# Mutating a minibinder against a Comamonas LysR family transcriptional regulator

Target, a LysR family transcriptional regulator from Comamonas: MDIRRLQHLVMLADKANYARAAEQLHLSQPALTRSVQAAEEEFAMKLFERGAGEVRPTAAGQFVLERARELVRQSRNLQRDVQLYRDRQMGDTACGFGPFPAQFLLPPLLQQARKAFAAVHVRAIMGNWQQLLQRLKDDEIEFFVAETRELPAGSDCTVRALPTQPGGLYVRSGHPLLQSAQTDFTLAHLHAHGLAAVRLPRTVRDALCAQLQLDHDKNLLAVECDDVNSLIQLTLHTDTVLAAIEPAVRPWLQGGQLQAVRVRQVPAMTSSYGVVWQRGRSLSPMAQWLVQQVCELAAQA

Starting binder: SSPEELAEQIKETREQLEDLLEKALQMLEDGDFDSEEFQEVRKQIQEAWFYLFYLYNKLQGKGEPAEKLYESWQRNN

All structures and binding changes described here are computed predictions, not laboratory observations.

## L17F+E18G+Y56K

Were the binder to carry L17F+E18G+Y56K, how would it fare against the starting baseline?

Likely worse, so the baseline stands. In helix 1, F17 reaches the target's Y85 and M90, where L17 has no lasting contact, and position 18 stays unengaged. In helix 2, K56 only grazes M90, against which Y56 rests. Losing that ring may outweigh the new packing.

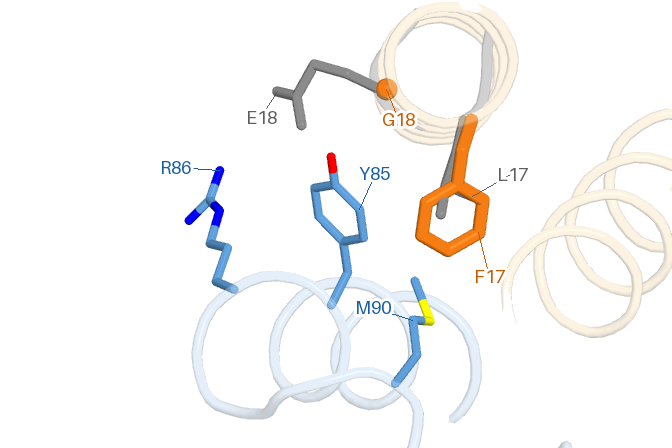
L17F+E18G near target Y85, R86 and M90, with old side chains gray, new ones orange and target residues blue. The close-ups each come from a single predicted structure, whose polar contacts are dashed; some don't hold up in repeat predictions, and the text doesn't count them.

## E18G+R42L+W49E

Does E18G+R42L+W49E reduce affinity?

No, predicted affinity is about steady, and the baseline stays. In helix 2, E49 keeps tryptophan's contact with target M90, loses S284 and P285, and sits near the like-charged D81. Binder L42, like R42, only brushes the target. The binder's R14 gains packing and a hydrogen bond at target Y85, perhaps offsetting the losses.

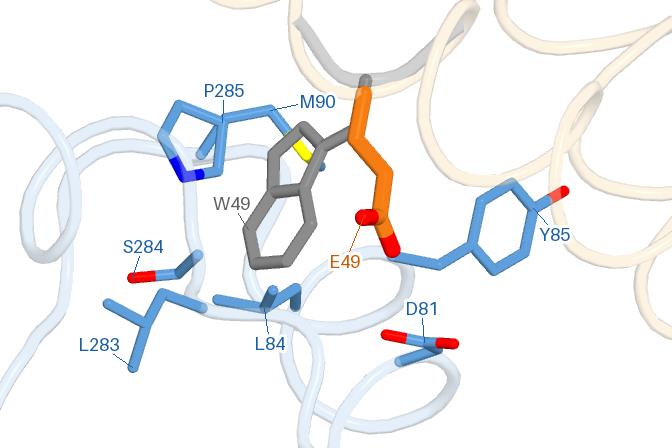
W49E with target D81, M90, S284 and P285.

## L21W+L28Y+L52Y

Does L21W+L28Y+L52Y compromise recognition of the target?

Yes, modelled recognition suffers greatly, and the variant is dropped. Each ring keeps its leucine's target partners: V82 and Y85 for W21, S75, L78 and Q79 for Y28, and M90 for Y52. Y28 even adds hydrogen bonds to S75 and Q79. However, the binder's A24 and F33 lose contacts, suggesting that the added bulk disturbs the fit.

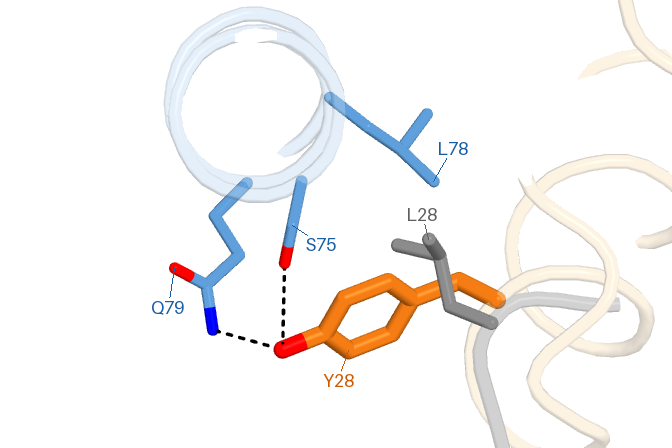
L28Y with target S75, L78 and Q79.

## E18G+F33I+W49K

Will the target be bound less tightly after E18G+F33I+W49K?

No, it is predicted to be bound more tightly, and this variant becomes the baseline. K49 retains tryptophan's packing against target M90 and P285 and adds a salt bridge to D81. In the binder's loop, I33 keeps target L71 but trades M1, D2, I3 and L6 for E70. G18 skims target Y85, which binder R14 again engages.

Lysine's long chain and positive tip plausibly suit a hydrophobic patch beside an acid, though no variant isolates its effect.

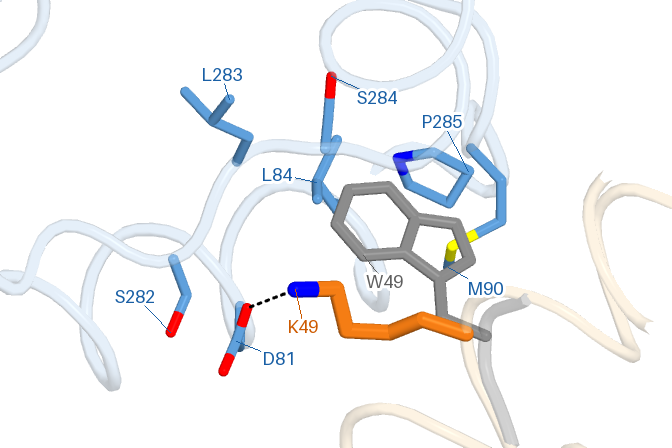
W49K with target D81, M90 and P285.

## L21W+D34E+K49N

How would a binder carrying L21W+D34E+K49N compare with the new baseline?

It would likely fare worse, so it is set aside. The short, neutral N49 loses the salt bridge to target D81 and hardly reaches M90 or P285, a plausible cause. W21 adds target L78 to leucine's contacts, while E34 in the loop preserves a salt bridge to target R67.

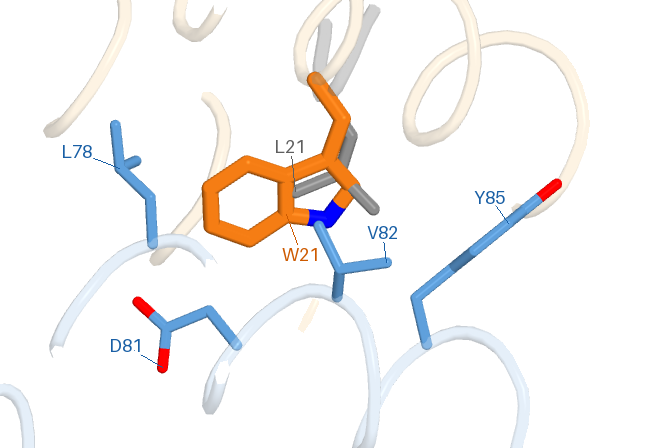
L21W with target L78, D81, V82 and Y85.

## L17F+L21F+K62T

Does L17F+L21F+K62T lower affinity?

Yes, computed affinity falls sharply, and the baseline holds. There, binder L17 and L21 share target Y85, and the loop residue K62 lies against target F117 and A118. The variant cannot be placed reliably, so crowding by neighbouring phenylalanines is only a guess.

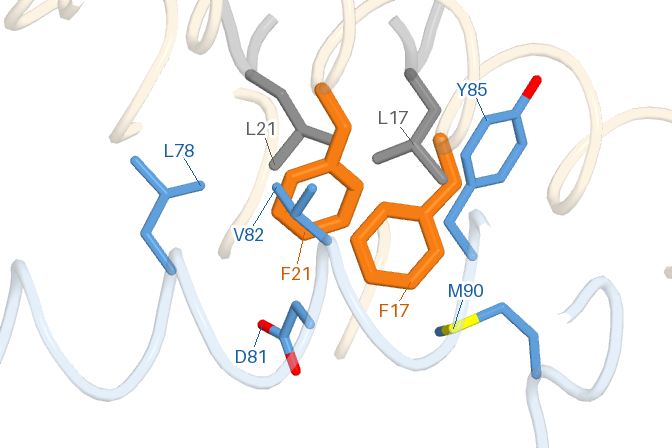
L17F+L21F with target D81, V82, Y85 and M90.

## K49N+F53V+L69N

Is recognition impaired by K49N+F53V+L69N?

Yes, severely in the prediction, and nothing is kept. In the baseline, K49 pairs with target D81, F53 in helix 2 nestles among target M90, G91, F117, V120, P285 and M286, and L69 in helix 3 covers P285 and W289. No trustworthy complex emerges, but removing both charge and hydrophobic bulk probably strips away key anchors.

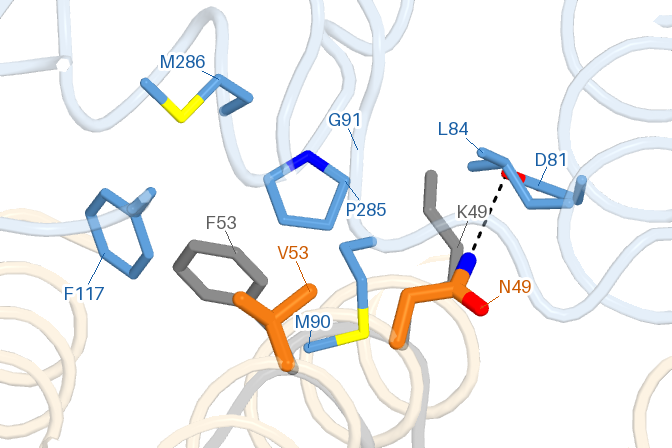
K49N+F53V with target D81, M90, F117 and P285.

## L21A+Y56R+L69E

Will L21A+Y56R+L69E loosen the binder's grip?

Yes, far weaker binding is expected, so the baseline remains. Its L21 meets target D81, V82 and Y85, its Y56 meets R88 and M90, and its L69 meets P285 and W289. The variant's placement is uncertain. Alanine may leave a gap, arginine may repel R88, and glutamate may suit a nonpolar patch poorly.

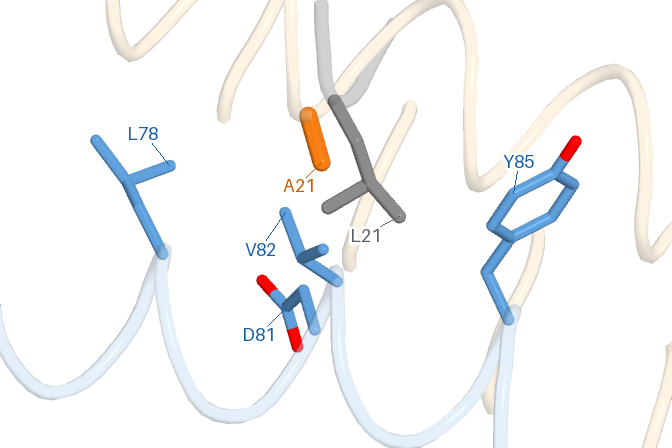
L21A with target L78, D81, V82 and Y85.

## R42Y+K49H+L69R

How would the binder fare with R42Y+K49H+L69R?

Likely far worse, and the variant is discarded. Binder R42 and K49 both form salt bridges to target D81, which become hydrogen bonds with Y42 and H49. R69 loses leucine's hold on target P285 and W289. Weaker charge pairing and lost packing could both contribute.

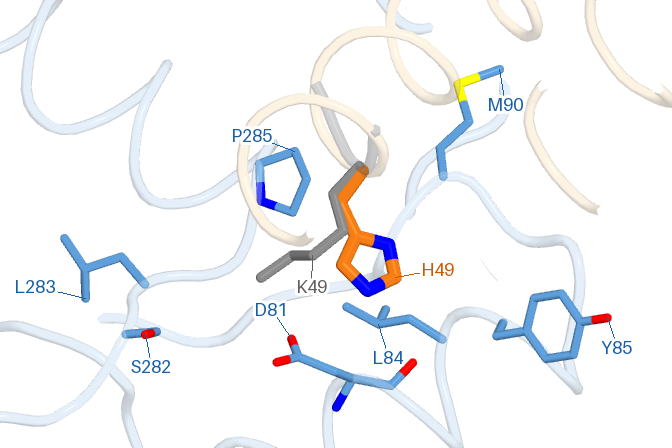
K49H with target D81, L84, M90 and P285.

## K62W+A66M+L69V

Does K62W+A66M+L69V cost affinity?

Yes, the predicted loss is large, leaving the baseline in place. W62 keeps target A118 and trades F117 for packing against K115 and A116. In helix 3, M66 presses on F117, which alanine scarcely reaches, while V69 keeps target W289 but loses P285. Binder F53, N57 and Q60 also shed contacts, so the larger side chains may shift helix 2.

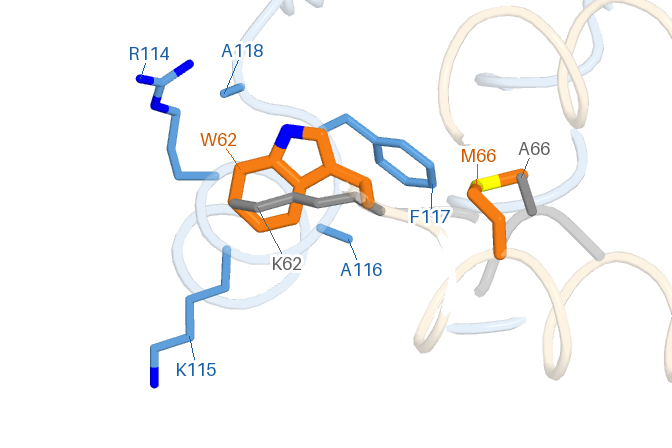
K62W+A66M with target K115, A116, F117 and A118.

## L21Q+F50L

Does recognition suffer with L21Q+F50L?

Yes, modelled recognition is much poorer, and neither mutation is kept. Q21 holds target V82 but leaves D81 and Y85, and binder R14 also loses Y85. In helix 2, L50 keeps target P285 but loses Q288. Polar glutamine may be a poor partner for the tyrosine ring, though F50L could share the blame.

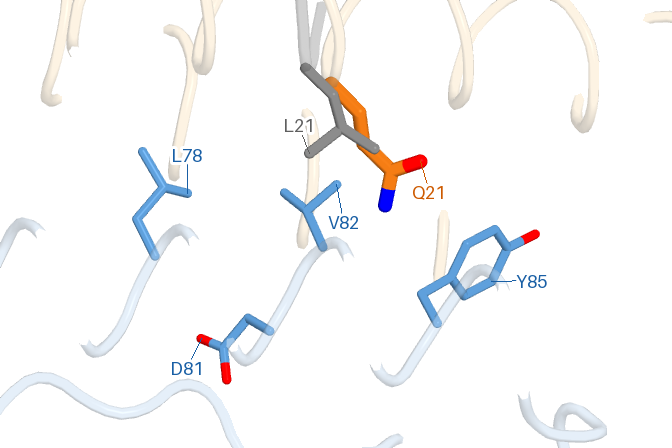
L21Q with target D81, V82 and Y85.

## L25V+D34Y

Will the target be held less tightly after L25V+D34Y?

No, predicted binding is about equal, and the baseline is unchanged. In helix 1, V25 touches target L78 as leucine does. Y34 gives up the salt bridge to target R67 and merely brushes R67 and E70, suggesting that this bridge is dispensable.

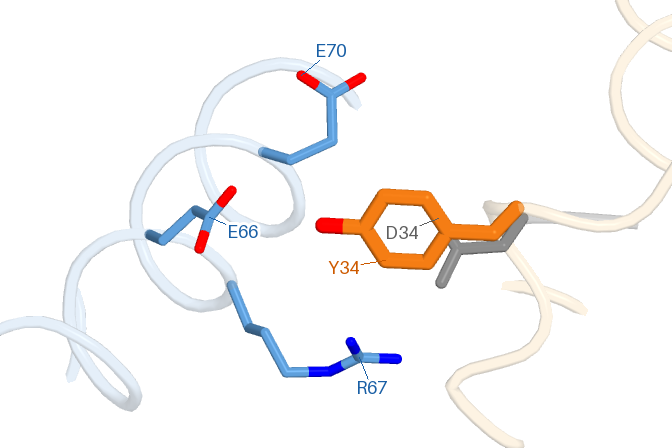
D34Y with target E66, R67 and E70.

## L28F+A66E

Does L28F+A66E weaken affinity?

Yes, computed affinity drops steeply, and the variant is rejected. Baseline L28 fits among target L71, Q74, S75 and L78, while binder A66 sits at the edge of target F117. Without a dependable structure the cause is unclear, but the ring may be too bulky or the charge unwelcome beside F117.

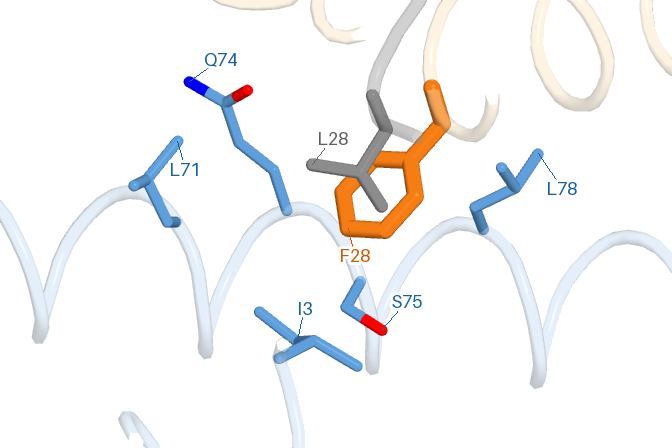
L28F with target L71, Q74, S75 and L78.

## N57Q+P65A

Were the binder to carry N57Q+P65A, how would it fare?

Likely better, and both mutations are kept. In helix 2, Q57 retains packing against target F117 and a hydrogen bond to the A118 backbone, but loses the bond to A119. In helix 3, A65 keeps F117 and releases A116. Elsewhere, binder Y56 gains target Q89, and binder R14 adds a backbone hydrogen bond to Y85 while leaving the target's like-charged R88. The local contacts do not explain the gain, though these indirect shifts might.

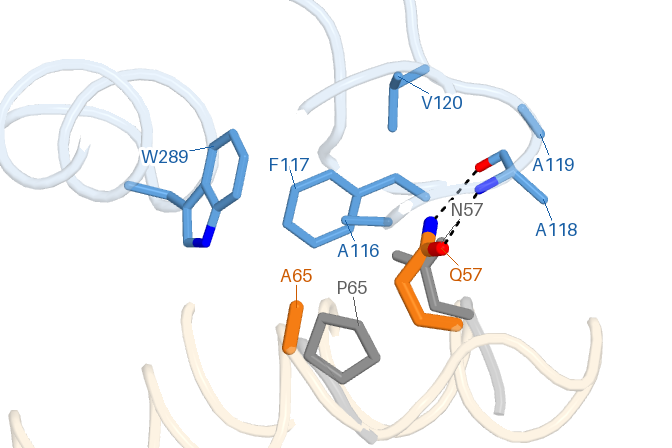
N57Q+P65A with target A116, F117, A118 and A119.

## E18G+F33I+W49K+N57Q+P65A

The best design carries these five mutations and is predicted to bind far better than the start: SSPEELAEQIKETREQLGDLLEKALQMLEDGDIDSEEFQEVRKQIQEAKFYLFYLYQKLQGKGEAAEKLYESWQRNN

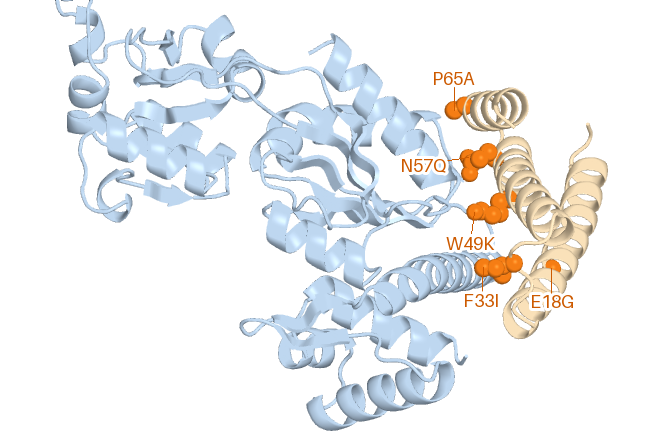
The final complex, with the target pale blue, the binder pale orange and mutated side chains as orange spheres.

What does this target want from a binder?

The predictions favor a hydrophobic core with well-matched side chains: leucines at binder positions 21 and 28 along the target helix spanning Q74 to Y85, aromatics at 50, 53 and 56 around target M90, F117 and P285, and leucine at 69 against P285 and W289. They also favor long, positive side chains at 42 and 49 beside target D81, and an amide at 57 that reaches the A118 backbone. Positions 25 and 34 appear more forgiving.

Variants fare poorly when they put rings at 21 or 28, make 21 small or polar, put a charge at 56, or replace L69. Because every variant combines mutations, these preferences are inferences, and added contacts alone do not ensure a better prediction.